The target is a helix-turn-helix domain-containing protein from Mycobacteriaceae, possibly just one domain of it: MVTYERVWDALTTTPAEADELHARSQLLHALTSLVHTRGWSVEEAARHLHLTAVRTELLIAGDINAFSLDELRALDDLTRTPGG

The starting binder is an antibody Fv: VH: QVQLPESGPRLVKPSETLSLTCSVSGESIGSIYAVWTWIRQHPGKGLEWIGNIHFLGTAFYSPSLKTRLTISIDTSKNQFYLRLNSATAADTAVYYCARLNINLDYDPDDLEGMAVWGQGTTVTVSS VL: DIVMTQSPLSLPVTPGEPASISCRSSQSLLDSKGNNLLDWYLQKPGQSPQLLIYLASNRASGVPDRFSGSGSGTYFTLKISRVEAEDVGVYYCMQNLILPFTFGQGTKVEIK

Predicted complex (target, then binder):
Amino acid sequence: MVTYERVWDALTTTPAEADELHARSQLLHALTSLVHTRGWSVEEAARHLHLTAVRTELLIAGDINAFSLDELRALDDLTRTPGG
Amino acid sequence: QVQLPESGPRLVKPSETLSLTCSVSGESIGSIYAVWTWIRQHPGKGLEWIGNIHFLGTAFYSPSLKTRLTISIDTSKNQFYLRLNSATAADTAVYYCARLNINLDYDPDDLEGMAVWGQGTTVTVSS
Amino acid sequence: DIVMTQSPLSLPVTPGEPASISCRSSQSLLDSKGNNLLDWYLQKPGQSPQLLIYLASNRASGVPDRFSGSGSGTYFTLKISRVEAEDVGVYYCMQNLILPFTFGQGTKVEIK
């Protein structure tokens, strides 16, 4: 019996699938949390993240299907750059 | 608000396939915060978890049903599905879809229950 | 599979009085973080189940504070401090630590 450290260890069939889902979920969660913490509107978040309004709404909704791992890494890198 | 209406035929003949749709509204089915769940309840009996599916299409099934059961997801329609092959009278039940919440705040593994359920659909397997 | 056993299976109550339902699991429901992965649900007559308590003790949104959950490991309790007529229905505990997720057999609460 395996004790779960991550929800994806319990909900995937391979360690590689679990690793990718964990990485994508954590990156998107961090971005969603950033938008919330900054108090950004959809329009403000779209400008800061260089996304369309539609994709920004998908990000805020936590919709992982709209974003690849590479895109999430790029967005994460963007949020680490001092504004401006 | 998230809503999860179930739909599908209410009467299924023995040996045929029981097929149900859960239509998700108010949230993307691709949410990182959700696992989409099927639960059933036999007449006069308790609740039975029958399977889950997550946003990349990996499904998990109750061992008692897994040789006959397929759960699938269509993100473009914001729907997930249940197919149960070779139906018998023992599959007569109310079928619910539900949203299992995942808390991702830096620690792994906070499943926070199923706060959102569909209204349920009764499926009768009878000749 | 983790077996969930509820007691009592039938609980006649008088409005205004307290009520208590227990749930025992065949193995510990503690995860690696020390959380107990146990939910409580209420199914009112003719309705879908509704979440009352998650992680053994946290009330779900909109659930009155007369409901409280407690316990750890293998033994859990749902308490209603003062039963109201709207609290009738069948109460289920459920573990979500290990697939397949499993429910208790239910406790039917009804007015005497």

The site spans the target's N-terminal residues, a helical stretch from Glu17 to Thr32, and the region from Ala61 to Asn65. Antibody residues are marked VH or VL and numbered sequentially along each chain; unmarked residues belong to the target. All structures and effects on binding come from computational prediction rather than measurement. Each round modifies the parent sequence, the best design so far, which changes only where stated.

Problem: What does VH Leu56 to Asp do in CDR-H2?

Solution: It scores about level with the parent sequence and is not kept. VH Leu56 rests against Leu21 and Arg24, whereas Asp only grazes Leu21. VH Phe60 trades Leu11 and Thr12 for Tyr4, so gains and losses may cancel.

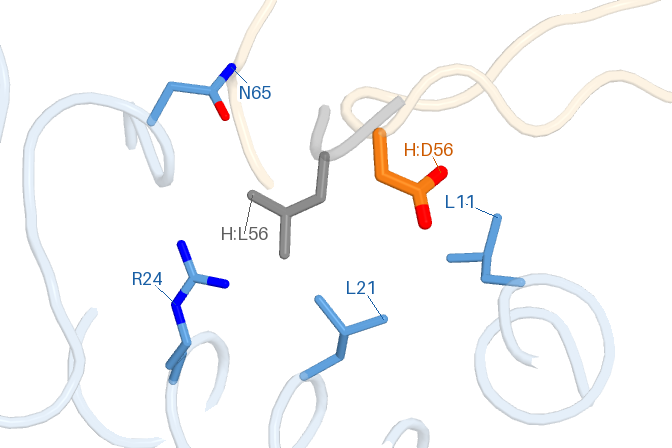
VH Leu56 to Asp near Leu21 and Arg24, with the old side chain gray, the new one orange and target residues blue. Dashes in these pictures mark polar contacts in a single prediction; the discussion ignores those that don't recur across predictions.

Problem: How do VH Phe55 to Tyr and VH Phe60 to Leu in CDR-H2 fare with VH Asp109 to Glu in CDR-H3?

Solution: The trio outperforms the parent sequence in silico and replaces it. Both CDR-H2 positions keep their packing partners. VH Glu109 adds hydrogen bonds to His22, Gln26 and the Val7 backbone. Its longer reach plausibly helps, but no replacement is tested alone.

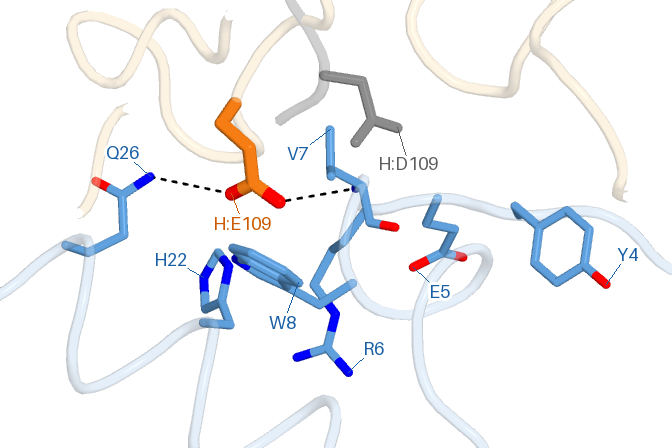
VH Asp109 to Glu with Val7, His22 and Gln26.

Problem: What follows from VH Pro108 to Leu in CDR-H3?

Solution: It is expected to enhance affinity and is carried forward. Proline lies against Glu5 and Arg6, while leucine has no lasting target contact. Removing the rigid ring may let the loop resettle: its hydrogen bonds rearrange, and VH Leu111 now reaches Leu11.

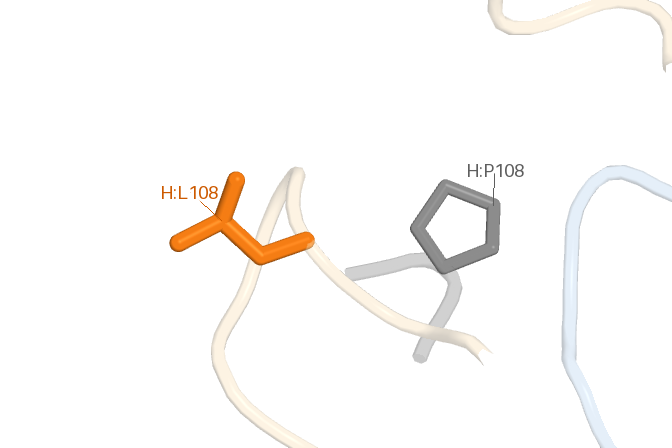
VH Pro108 to Leu, with the old binder overlaid on the new pose.

Problem: What happens with VH Gly30 to Asn and VH Tyr33 to Phe in CDR-H1, plus VH Leu104 to Asn in CDR-H3?

Solution: The variant scores far below the parent sequence, and no reliable binding geometry emerges. Phenylalanine lacks the hydroxyl that VH Tyr33 offers His29, and asparagine is more polar than VH Leu104, which covers Ser25 and His29. VH Gly30 bonds to Ile64 backbone to backbone. Any of the three changes could be responsible.

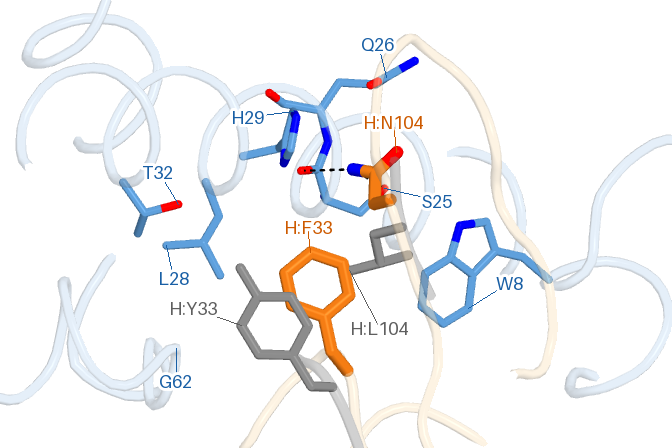
VH Leu104 to Asn and VH Tyr33 to Phe around Ser25, Gln26 and His29.

Problem: How about VH Leu104 to Ile with VL Ser32 to Asn in CDR-L1?

Solution: Predicted affinity falls sharply. VH Ile104 retains Ser25, Gln26 and His29, and VL Asn32 still meets Thr3. VH Tyr55 loses a hydrogen bond to the Leu21 backbone, but the contacts hardly explain so large a drop.

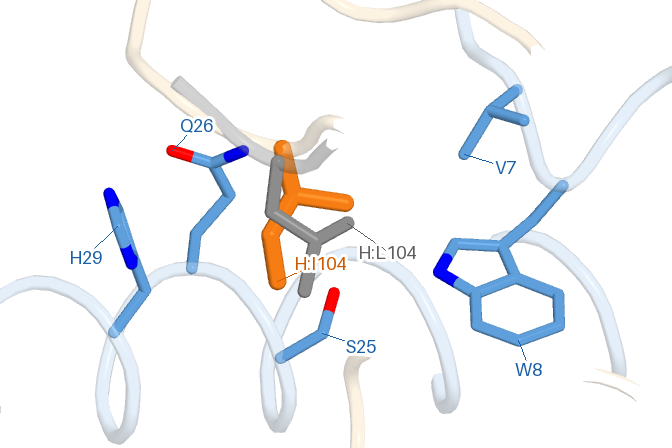
VH Leu104 to Ile beside Ser25, Gln26 and His29.

Problem: What is the effect of VH Gly30 to Leu alone?

Solution: It underperforms badly in silico. Leucine touches Asp63 and Asn65, but the backbone hydrogen bond to Ile64 disappears. Glycine probably permits a close approach or backbone shape that a side chain hinders.

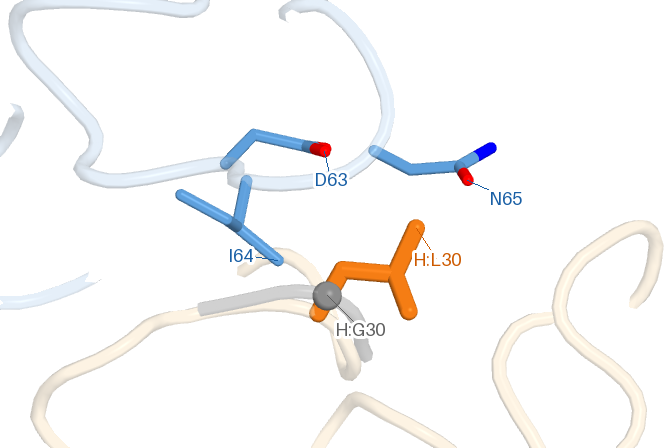
VH Gly30 to Leu next to Asp63, Ile64 and Asn65.

Problem: What does VH Leu111 to Pro do in CDR-H3?

Solution: It is expected to reduce affinity greatly. Leucine covers the hydrophobic pair Val7 and Leu11, while proline merely brushes Val7. The ring likely lacks the reach and may also distort the loop.

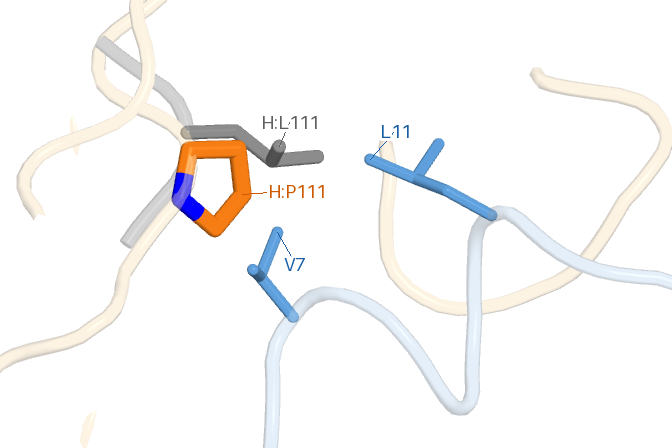
VH Leu111 to Pro with Val7 and Leu11.

Problem: How does VH Ile32 to Thr fare in CDR-H1?

Solution: It scores below the parent sequence. Threonine preserves the backbone bond to Gly62 and contact with Leu28 and Ile64, but gives up Ser25 and His29. A smaller, more polar side chain seems to fit this partly hydrophobic surface less well.

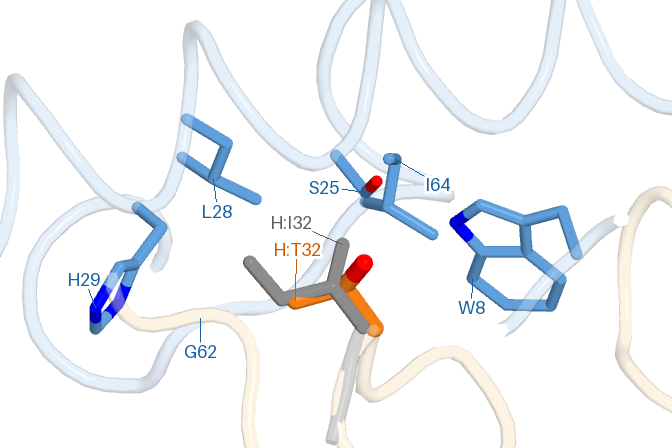
VH Ile32 to Thr among Ser25, Leu28, His29, Gly62 and Ile64.

Problem: What comes of VH Leu104 to His with VH Glu109 to Asp?

Solution: The pair underperforms by a wide margin in silico. The backbone hydrogen bond from VH position 104 moves from Gln26 to His29. VH Asp109 touches Val7 but loses the hydrogen bonds to its backbone and to Gln26. This fits a need for glutamate's length, though the histidine may share the blame.

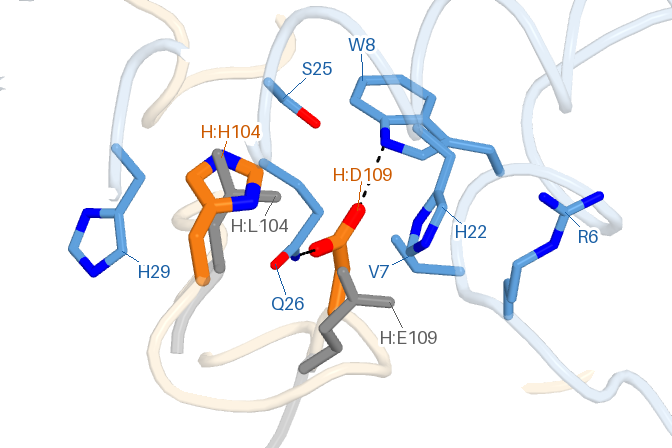
VH Leu104 to His and VH Glu109 to Asp near Val7, Gln26 and His29.

Problem: What happens when VH Ser31 to Ile in CDR-H1 accompanies VH Leu56 to Asp?

Solution: The combination scores above the parent sequence and takes its place. Serine scarcely reaches Ala61 and Gly62, whereas isoleucine sits against Gly62 and Asp63. VH Asp56 keeps Leu21 but leaves Glu20, and VH His54 switches its hydrogen bond from Glu17 to the Leu11 backbone. The aspartate's earlier neutrality hints that isoleucine helps, but that test used a different parent.

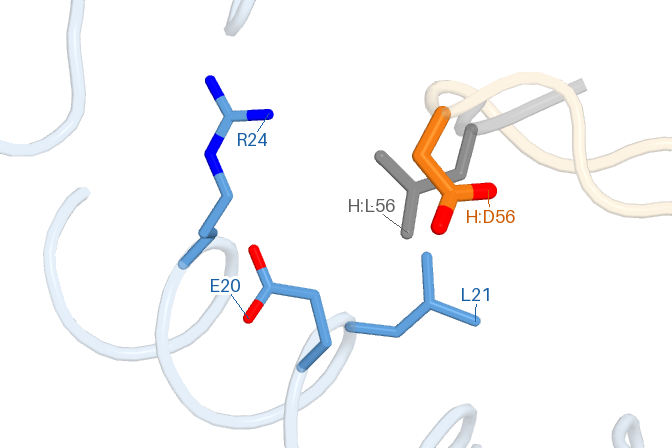
VH Leu56 to Asp with Glu20, Leu21 and Arg24.

Problem: How do VH Ile102 to Val in CDR-H3 and VL Lys33 to Arg in CDR-L1 perform together?

Solution: A large loss of affinity is predicted. Valine, one carbon smaller, keeps Val7 but misses Trp8. Arginine loses lysine's packing and backbone hydrogen bond at Glu5, only skimming Tyr4. Either conservative replacement could be costly.

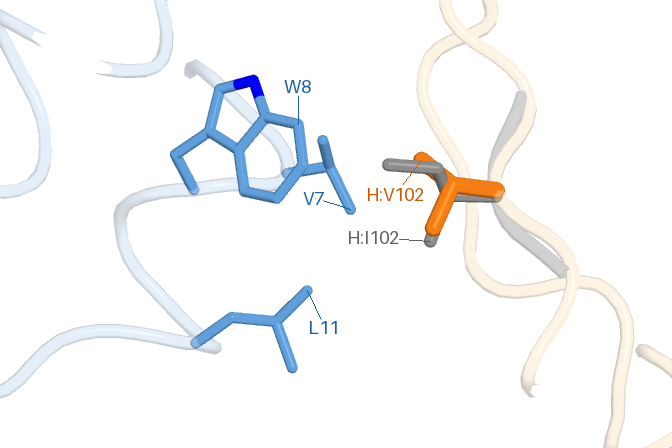
VH Ile102 to Val facing Val7, Trp8 and Leu11.

Problem: What results from VH Tyr55 to Phe with VH Leu104 to Gln?

Solution: The design scores far lower and cannot be placed confidently on the target. VH Tyr55 hydrogen-bonds to the backbone of Leu21 and Ser25, which phenylalanine's ring cannot do, and glutamine puts an amide where leucine meets His29. Their effects cannot be separated.

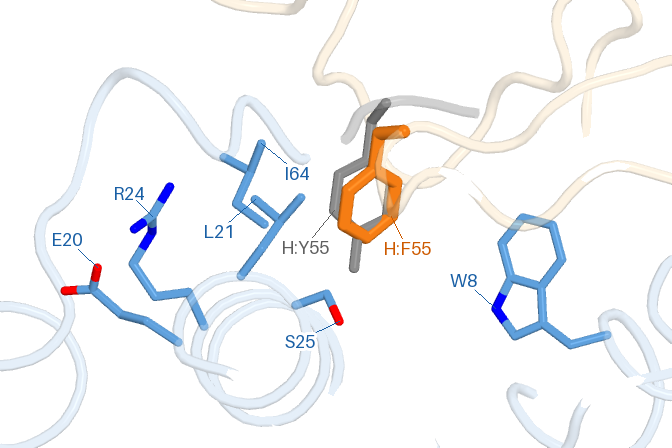
VH Tyr55 to Phe amid Trp8, Leu21, Ser25 and Ile64.

Problem: What if VH Leu111 to Pro is paired with VL Ile98 to Val in CDR-L3?

Solution: This variant heavily underperforms in silico, with no dependable model of the complex. The earlier single replacement suggests proline is enough to explain it. Whether valine can match VL Ile98 against Val2 remains open.

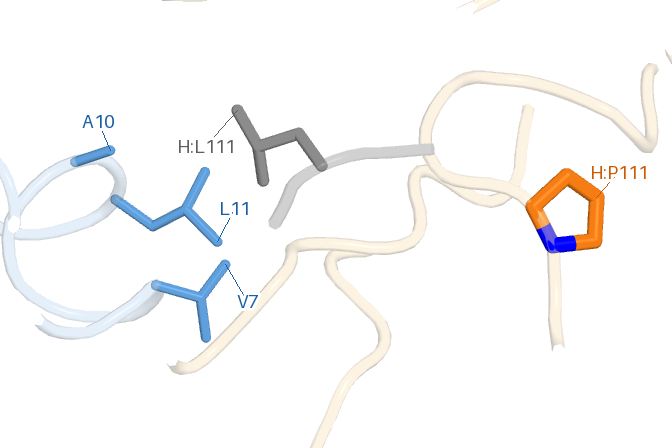
VH Leu111 to Pro near Val7 and Leu11, overlaid on the parent's pose.

Problem: How does CDR-H1 respond to VH Ser28 to Arg, VH Ile31 to Val and VH Ile32 to Tyr?

Solution: Affinity is expected to drop steeply. Arginine turns serine's hydrogen bond with Asp63 into a salt bridge, and tyrosine adds hydrogen bonds to His29 and Thr32. However, valine loses Asp63 and VH Tyr33 parts from His29. The bulky new ring may crowd its neighbor, although no change is isolated.

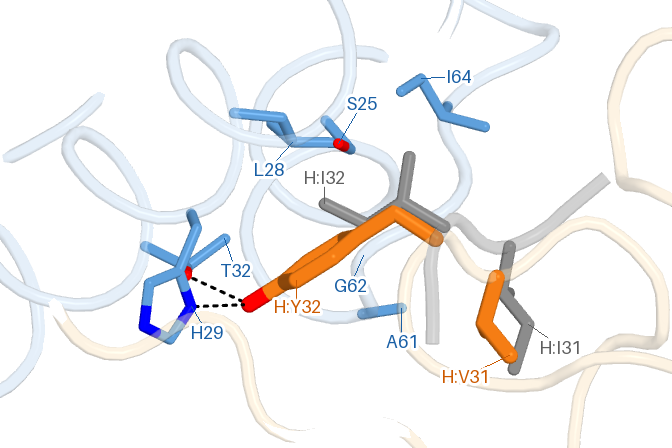
VH Ile32 to Tyr and VH Ile31 to Val near His29, Thr32 and Gly62.

Problem: What do VH Ile31 to Arg and VH Leu60 to Glu do together?

Solution: They score far below the parent sequence, leaving the binding mode uncertain. Both put charges where hydrophobic side chains pack, VH Ile31 against Gly62 and Asp63, and VH Leu60 against Leu11 and Thr12. Burying either charge could be unfavorable.

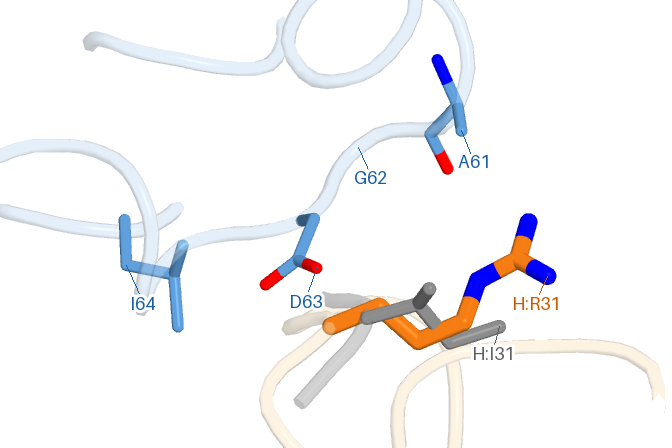
VH Ile31 to Arg beside Gly62 and Asp63, overlaid on the parent's pose.

Problem: What is the outcome of VH Ile102 to Ala with VH Leu104 to Asn?

Solution: Modelled affinity is greatly reduced, and the antibody shifts on the target. Alanine holds neither Val7 nor Trp8, while asparagine loses the backbone bond to Gln26 and only grazes His29. Losing both hydrophobic side chains probably loosens CDR-H3.

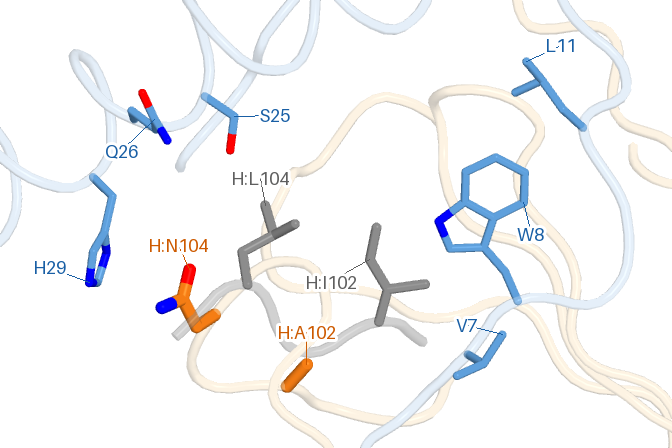
VH Leu104 to Asn and VH Ile102 to Ala around Val7, Trp8, Gln26 and His29.

Problem: How does VH Ile32 to Asn fare with VH Leu104 to His?

Solution: The pair underperforms severely in silico and yields no trustworthy placement. Both original side chains pack against His29, and VH Ile32 also covers Leu28 and Ile64. Polar replacements plausibly suit this patch poorly, though their shares are unknown.

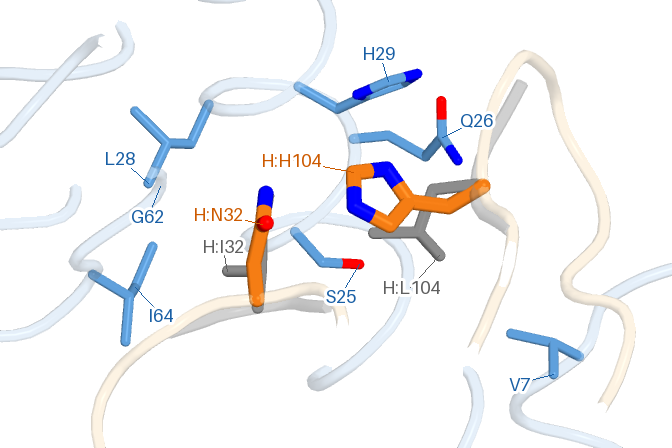
VH Ile32 to Asn and VH Leu104 to His near Leu28, His29 and Ile64, overlaid on the parent's pose.

The best design overall carries VH Ser31 to Ile, Phe55 to Tyr, Leu56 to Asp, Phe60 to Leu, Pro108 to Leu and Asp109 to Glu, all six in VH. It scores far above the start, with a moderately confident predicted interface: VH: QVQLPESGPRLVKPSETLSLTCSVSGESIGIIYAVWTWIRQHPGKGLEWIGNIHYDGTALYSPSLKTRLTISIDTSKNQFYLRLNSATAADTAVYYCARLNINLDYDLEDLEGMAVWGQGTTVTVSS VL: DIVMTQSPLSLPVTPGEPASISCRSSQSLLDSKGNNLLDWYLQKPGQSPQLLIYLASNRASGVPDRFSGSGSGTYFTLKISRVEAEDVGVYYCMQNLILPFTFGQGTKVEIK

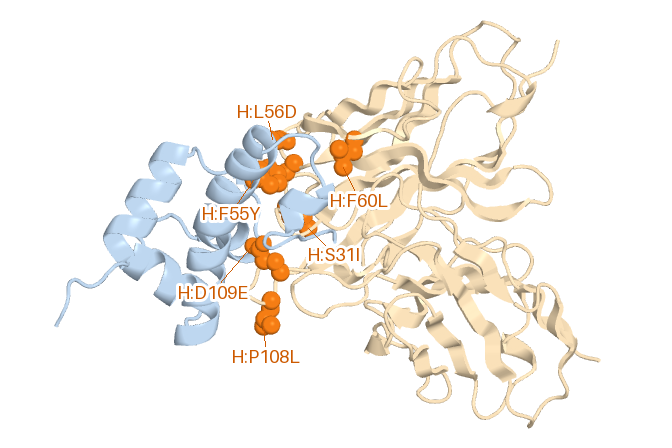
The final complex, with the target pale blue, the antibody pale orange and changed side chains as orange spheres.

For this target, the predictions favor hydrophobic cover of Val7, Trp8 and Leu11 by VH Leu111, VH Ile102 and VH Leu60. Around Gly62 and Ile64, they favor VH Gly30 with its backbone hydrogen bond, followed by medium-sized nonpolar side chains, VH Ile31 and VH Ile32. The preferred polar contacts come from VH Tyr55 to the backbone of Leu21 and Ser25, VH Tyr33 to His29, VH Glu109 to Gln26 and the Val7 backbone, and VL Lys33 to the Glu5 backbone. Leucine is favored over proline at VH position 108, while VH position 56 tolerates leucine or aspartate.

The predictions most directly discourage bulk at VH Gly30, a small polar residue at VH Ile32 and proline at VH Leu111. Every variant replacing VH Leu104 also scores far lower, but always alongside other changes, so keeping it is a precaution, as is avoiding charges at VH positions 31 and 60.